# Binding an acidic protein surface with an antibody Fv

A surface crowded with carboxylates poses a chemical problem: covering it displaces water, so a binder must offer replacement polar partners while also fitting the nonpolar side chains in between. The target here, the transport-associated OB type 2 domain-containing protein of Sandaracinus amylolyticus, has such a surface.

Target sequence: MLAVEREDEDGPRWAVMSTALGRARLRVHPRCASPALGAQSIELDVDERLELGGNAQRTDERSPRWTQHDDAIEWIGSVEEVEDEGLVYLRLAPDCLVTIEAAPDAFVAGEWLHLALRARSVTVCAFGV

Starting antibody Fv: VH: QVQLVQSGAEVKKPGASVKVSCKASGYTFTGRYIHWVRQAPGQGLEWIGKIHTKNDKIHFNQKFEDRATLTVDRSTSTVYMELSSLRSEDTAVYYCAKANLYGFAYWGQGTTVTVSS VL: DIQMTQSPSSLSASVGDRVTITCRTSGNVWKHLAWYQQKPGKAPKLLIYNAYSLEDAVPSRFSGSGSGTDYTLTISSLQPEDFATYYCQHRGPSSVTFGGGTKVEIK

Predicted structure:
């Protein structure tokens, strides 16, 4: 379930959504149409660069998590692949794969990461119904 | 400057094998992927697979999994693609490519492989 | 694997025409969709990445649009050097798929 909310008259749009991992509030990507209620699929974009020891830490956790805080989002996910130039493919769910930029050689496939991201750096596009 | 330089054209008979090389320069070679793409005459682009130059991890298009082999020689910064049991349908230009963060920004010059009796 | 269907497979156009090429995908590809231009005898050239963003030195007459499973490459005013074949591409962590291509020919 998604609900679009404007913060300002001309400001960025926000969507409140229920996921299998909890309730989240995400900024709607500027290039995406406003989501309709009952959207079935989402794509996520992250405009923060991952920094080990900053917004990212290695973890012994093996269960994906999504936790919303005030202006932050915590993720636990696994690195499925790292492509050239440090493009990290982070798996949050069987149907949720997010790409995030990092320094080259900072991460390797198979690692599990605990991320603490600014909420405004994560955007959503919703598709379907 | 990232450069990918491929071996020269090959003419093969059906049932033979071909091995195409791709020598990389201008970047840190180890720990990156090299992709292989082919294009038959008058046809579109077809992804064959990719190999990681540190741990030799390979992903293939299922179509090629039984006949293609990818290998790395780290001492010469070179990747090889070998295609066995060649058929006339394998006549194509074979490219190696390297991605940047966003897409295949760097391509080899292509290697023409002709399979004919 | 994501399947990619381009349309049309070919088109004829005049210099100055607005040209639109579509790519339909079997699943959501949004940020992982790219467009390439290829001229005969040459390797493909990356034009558009992340569905919308122009690669360096690509003329502003090229633009990308779309979301979900429907994507479009637009050439706002066709130039003589734009007669080529265009491909969409999806790149995932373990596979890459190209569309079938769209040949743009001079009318």

Every structure and binding effect described here is computed rather than measured. HC and LC mark the binder's heavy and light chains, each numbered sequentially.

In the starting design, the first running best, HC Y33, HC K50, HC K98 and LC R91 meet the acidic stretch from target E81 to E85. LC W30 rests on a patch that includes target C32, E43 and C125.

## The light-chain tryptophan patch and the rim

Would HC N100->T, LC W30->L and LC G92->T together make the binder better? Probably not; the variant looks far worse, and the model cannot place it reliably.

Beforehand, LC W30 lies against target H29, C32, E43, D45, C125 and F127, while the other edited residues only graze the target. Losing the broad indole ring is a plausible cause, but no edit is tested alone.

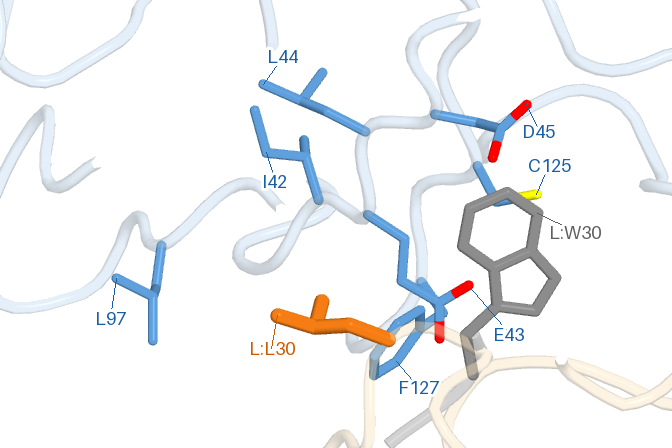
LC W30->L is shown near target E43, D45, C125 and F127, with the old side chain gray, the new one orange and target residues blue. Here and below, any dashes link polar atoms that lie close in one sampled model; a bond that most other predictions lack is treated as absent in the text.

Does HC N55->D favour or disfavour binding? It is predicted to do neither, and is not kept.

Neither side chain at this CDR-H2 position holds a lasting contact, which may be why an added negative charge is tolerated against an acidic target.

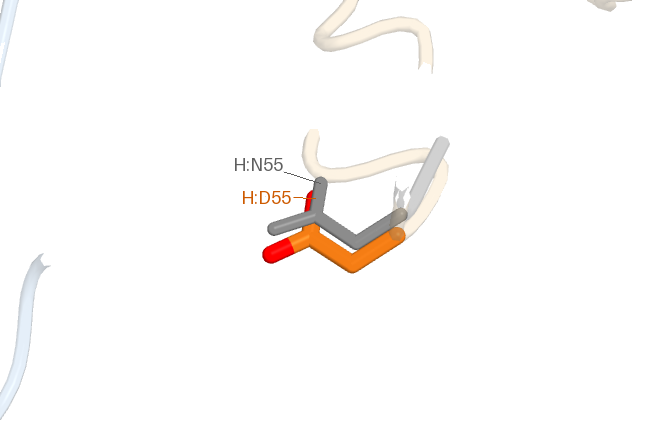
HC N55->D is shown with no target residue close enough to draw.

Does the LC N28->I variant gain or lose affinity? Neither; predicted affinity is about the same, so the starting design stays.

Isoleucine sits against target E43 and F127 just as asparagine does, suggesting that this CDR-L1 position does not need an amide.

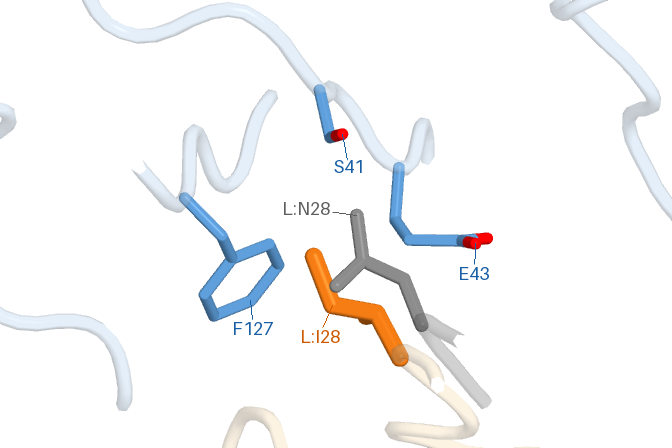
LC N28->I is shown with target S41, E43 and F127.

## Around the acidic stretch

Would HC R32->Y make the binder better? Probably not; it looks far worse.

The CDR-H1 arginine leans on target D84 and forms a salt bridge with target D105. Tyrosine yields no dependable model of the complex. Its rigid, neutral ring may suit this acidic corner less than a flexible cation does.

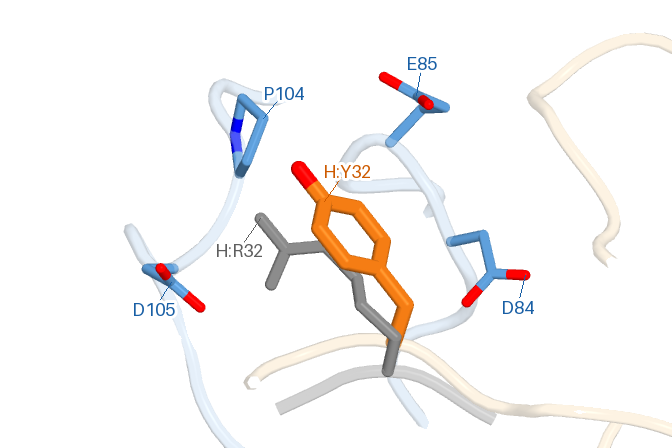
HC R32->Y is shown with target D84, E85, P104 and D105.

Does LC P93->F favour or disfavour binding? It strongly disfavours predicted binding.

The CDR-L3 proline nestles against target E81, Y89 and L97, whereas the phenylalanine variant has no trustworthy placement. The larger ring may not fit, or the loop may need proline's backbone restraint.

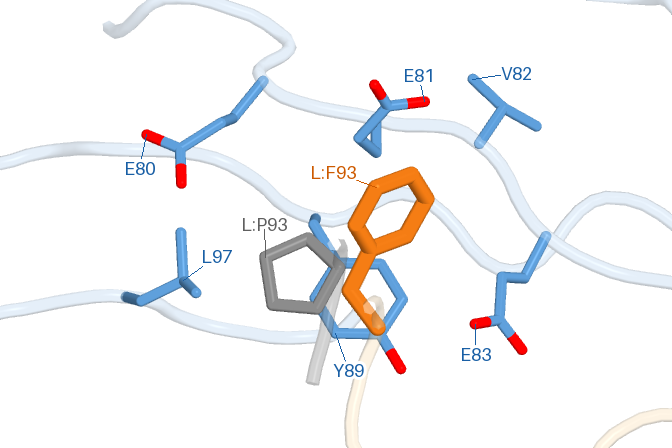
LC P93->F is shown with target E80, E81, Y89 and L97.

Does a variant with HC R32->P, HC L101->Q and LC N28->H gain or lose affinity? It is expected to lose affinity, and is dropped.

HC P32 lacks the salt bridge to target D105 and only brushes target D84. HC Q101 keeps target E85 and E101 but loses target L87. LC H28 adds target S41 to its predecessor's contacts. Either heavy-chain loss could matter, but this variant cannot separate them.

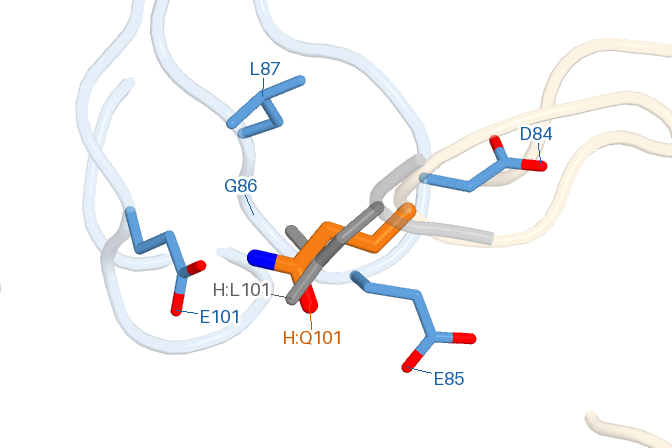
HC L101->Q is shown with target E85, L87 and E101.

## CDR-L1 and the heavy-chain loops

Would LC V29->N make the binder better? Probably not; it looks unchanged, and valine stays.

Valine has no persistent target contact, and asparagine just reaches target E43. Neighbouring LC W30 loses its packing on target C32, C125 and F127, so those particular contacts seem dispensable.

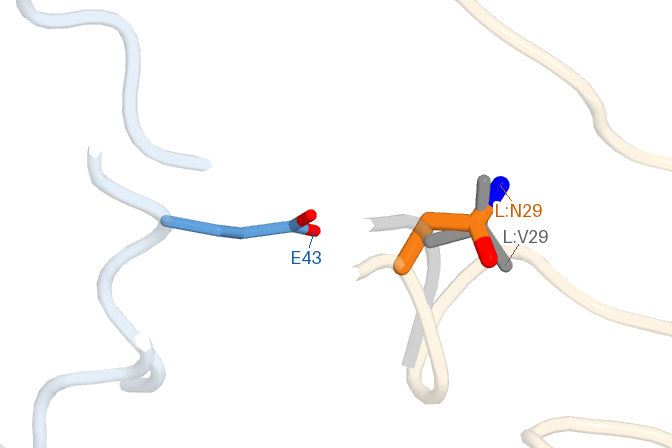
LC V29->N is shown near target E43, with the old binder laid onto the new pose.

Do HC R32->K, HC Y102->R and LC N28->K together favour or disfavour binding? They favour it in the prediction, and this variant becomes the running best.

HC K32 still rests on target D84 but loses the bridge to target D105. HC R102 gives up tyrosine's faint contact with target E101, and LC K28 keeps target F127 but leaves target E43. Elsewhere, LC P93 picks up target E80. These contacts do not explain the gain. Extra positive charge may attract the acidic surface from a distance, though no single edit can take the credit.

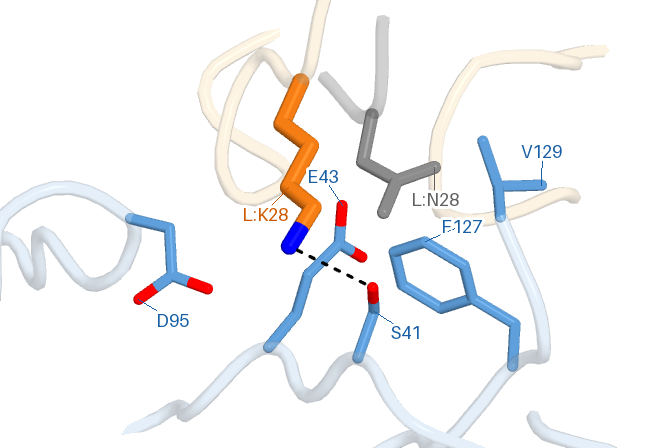
LC N28->K is shown with target S41, E43, D95 and F127.

## CDR-H3 and CDR-L3

Does the HC L101->Q variant gain or lose affinity? It loses predicted affinity relative to the running best.

Leucine lies against target E85, L87 and E101. Glutamine keeps both glutamates and adds a hydrogen bond to the backbone of target E85, but loses target L87. The new bond apparently does not repay the lost nonpolar contact.

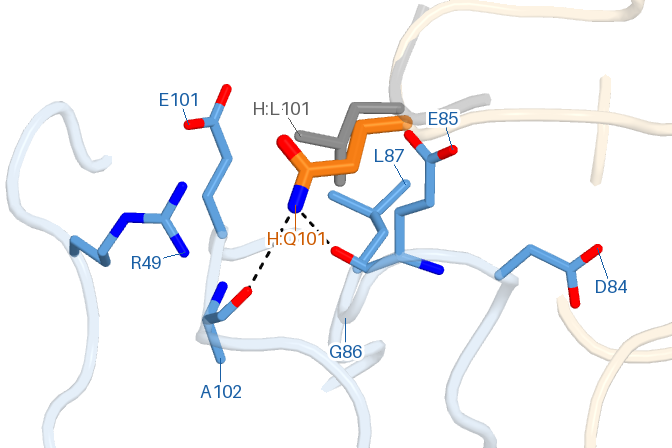
HC L101->Q is shown with target E85, G86, L87 and E101.

Would HC N100->K, LC R91->T and LC P93->F together make the binder better? Probably not; the variant looks far worse, with no credible bound arrangement.

In the running best, HC N100 skims target D84 and E85, while LC R91 makes a salt bridge to target E83 and a backbone hydrogen bond to target Y89. Threonine cannot supply that charge. However, LC P93->F is already very damaging alone, so the other edits cannot be judged.

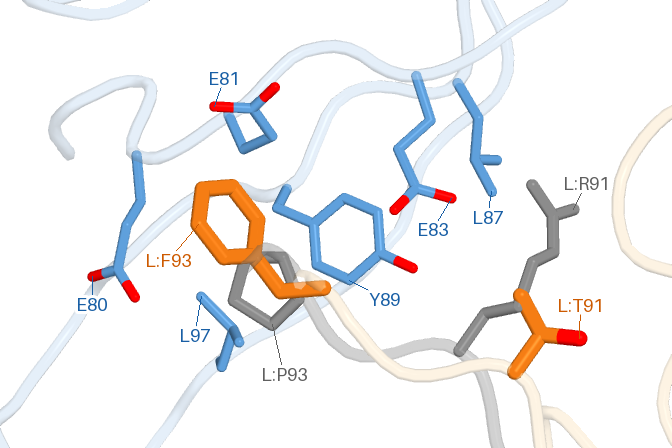
LC P93->F and LC R91->T are shown with target E81, E83, Y89 and L97.

Does HC L101->F favour or disfavour binding? It disfavours modelled binding, so leucine stays.

Phenylalanine retains target E101 but loses target E85 and L87. Both glutamine and phenylalanine miss target L87, suggesting that leucine's branched shape matters as well as its hydrophobicity.

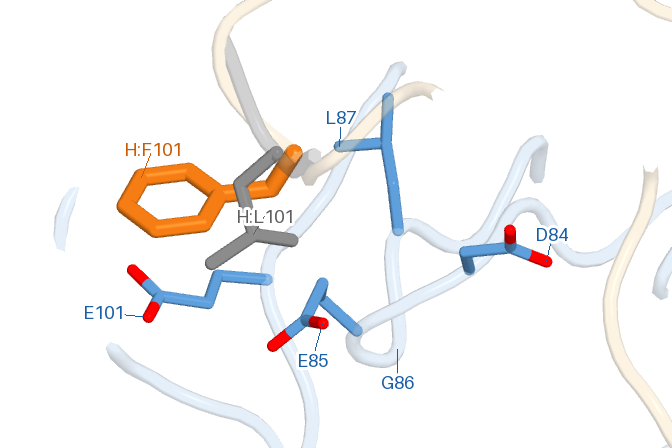
HC L101->F is shown with target E85, L87 and E101.

## The acidic strand and its neighbours

Does a variant with HC Y33->G, HC K50->I and HC K57->M gain or lose affinity? It suffers a large predicted loss, and its position on the target becomes uncertain.

HC Y33 packs against target E81 and E83 and hydrogen-bonds to the former. HC K50 and HC K57 form salt bridges with target E83 and E81, respectively. Removing the ring and both charges probably leaves these carboxylates poorly partnered, although each edit's share is unknown.

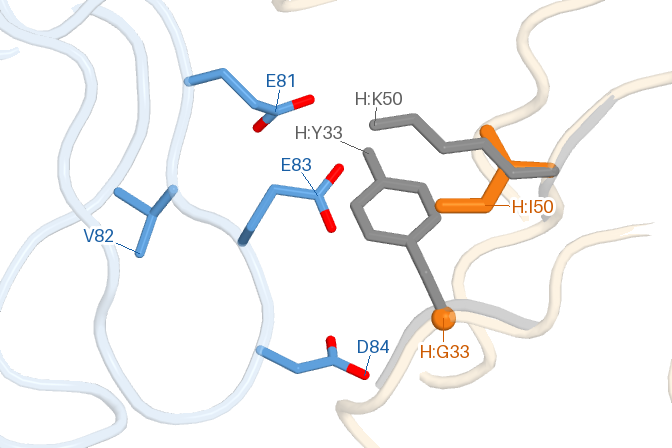
HC Y33->G and HC K50->I are shown by target E81 to D84, with the variant laid onto the earlier design's pose.

Would LC G92->P make the binder better? Probably not; it looks worse.

Either residue only grazes target Y89, but with proline the binder shifts: HC Y33 loses its hold on target E81, and HC K32 leaves target D84. Proline's restricted backbone may reshape CDR-L3, with effects across the interface.

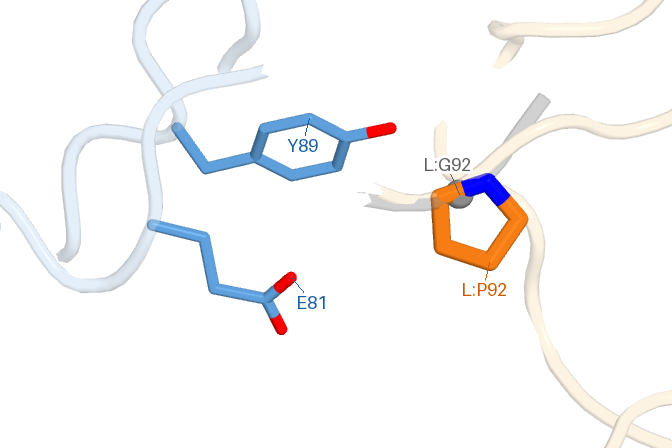
LC G92->P is shown near target E81 and Y89, with the old binder laid onto the new pose.

## The light-chain loops

Does LC H32->Q favour or disfavour binding? It favours computed binding and joins the running best.

Histidine rests against target T99; glutamine does too, and also hydrogen-bonds to it. Elsewhere, LC G64 gains a backbone hydrogen bond to target R31, while LC R91 loses its bridge to target E83. The flexible amide may suit the threonine hydroxyl better, though histidine also makes that bond in some earlier variants without an overall gain.

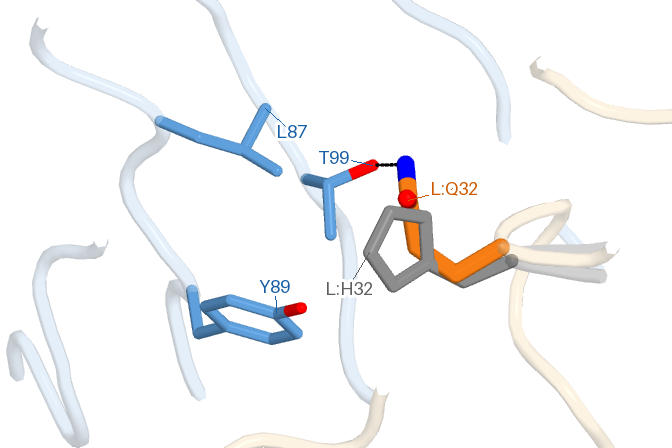
LC H32->Q is shown with target L87, Y89 and T99.

Does the LC E55->A variant gain or lose affinity? Neither; expected affinity is about the same, and the edit is not kept.

This CDR-L2 position has no stable contact before or after. Making the binder less negative evidently does not help everywhere.

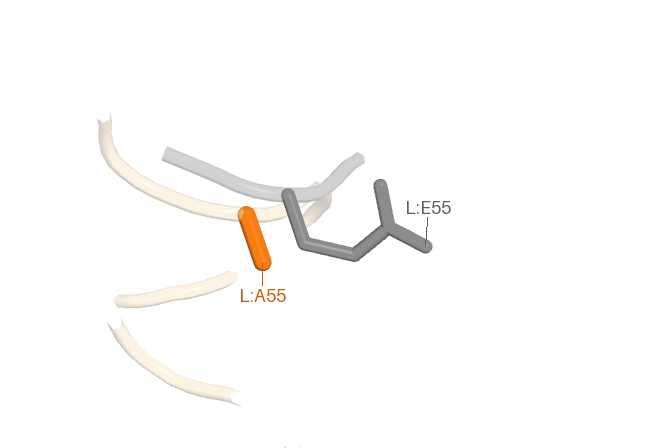
LC E55->A is shown with no target residue near enough to draw.

## Loops facing target E80 to E85

Would HC N100->V, LC V29->I and LC P93->S together make the binder better? Probably not; the variant looks far worse and cannot be positioned reliably.

HC N100 and LC V29 make only glancing contacts, whereas LC P93 fits against target E80, Y89 and L97. Losing proline is again a suspect, but serine is not tested alone.

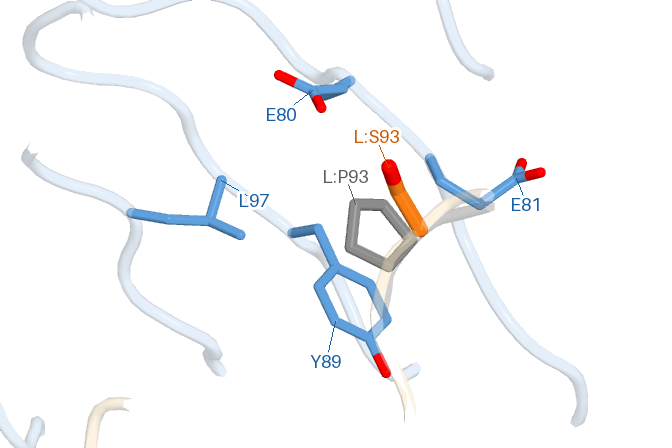
LC P93->S is shown near target E80, Y89 and L97, with the variant laid onto the earlier design's pose.

Does HC Y33->W favour or disfavour binding? It is predicted to favour binding, and is carried forward.

Tryptophan gives up tyrosine's hydrogen bond to target E81 but still packs there, and the backbone hydrogen bond to target D84 survives. It also spreads over target E83 and D84 and hydrogen-bonds to the backbone of target V82. The indole probably suits this strand by combining a wider face with an NH donor.

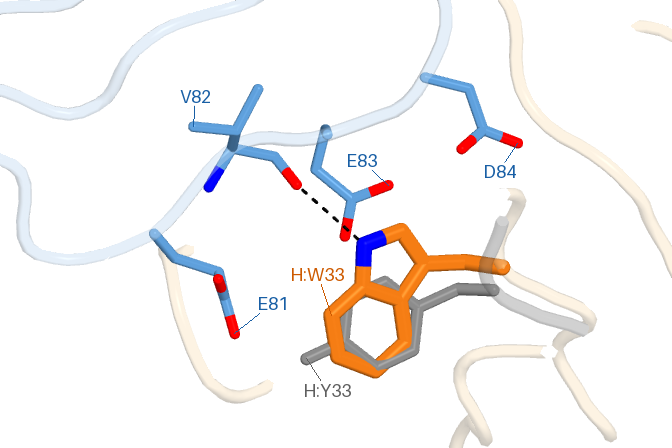
HC Y33->W is shown with target E81, V82, E83 and D84.

## The whole interface

The best design overall carries HC R32->K, HC Y33->W, HC Y102->R, LC N28->K and LC H32->Q. It is predicted to be far better than the start, with a confidently modelled interface.

Final sequence: VH: QVQLVQSGAEVKKPGASVKVSCKASGYTFTGKWIHWVRQAPGQGLEWIGKIHTKNDKIHFNQKFEDRATLTVDRSTSTVYMELSSLRSEDTAVYYCAKANLRGFAYWGQGTTVTVSS VL: DIQMTQSPSSLSASVGDRVTITCRTSGKVWKQLAWYQQKPGKAPKLLIYNAYSLEDAVPSRFSGSGSGTDYTLTISSLQPEDFATYYCQHRGPSSVTFGGGTKVEIK

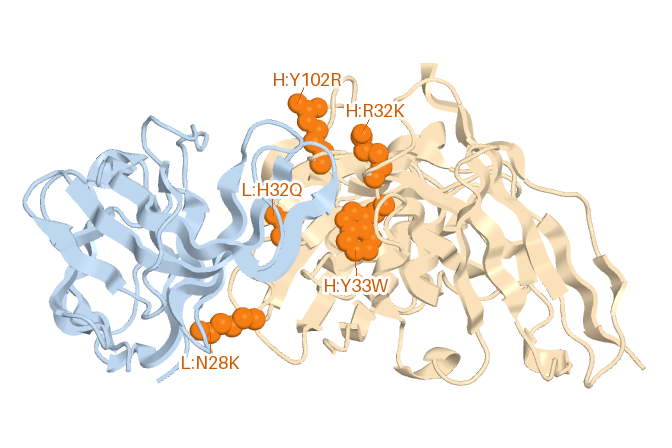
The final complex is shown with the target pale blue, the binder pale orange and side chains that differ from the start as orange spheres.

Along target E81 to D84, the predictions favour a broad, hydrogen-bonding aromatic at HC 33, surrounded by lysines at HC 32, 50, 57 and 98. They favour leucine at HC 101 against target L87, glutamine at LC 32 against target T99, and glycine followed by proline at LC 92 and 93, beside target Y89 and L97. LC W30, which ends up against target E43 and D95 to L97, seems worth keeping, although it is never edited alone.

The predictions argue against stripping the ring and lysines from the acidic strand together, placing tyrosine at HC 32, stiffening LC 92, replacing LC P93, or exchanging HC L101 for an amide or an aromatic ring. Added positive charge near the site may help, provided these close fits survive.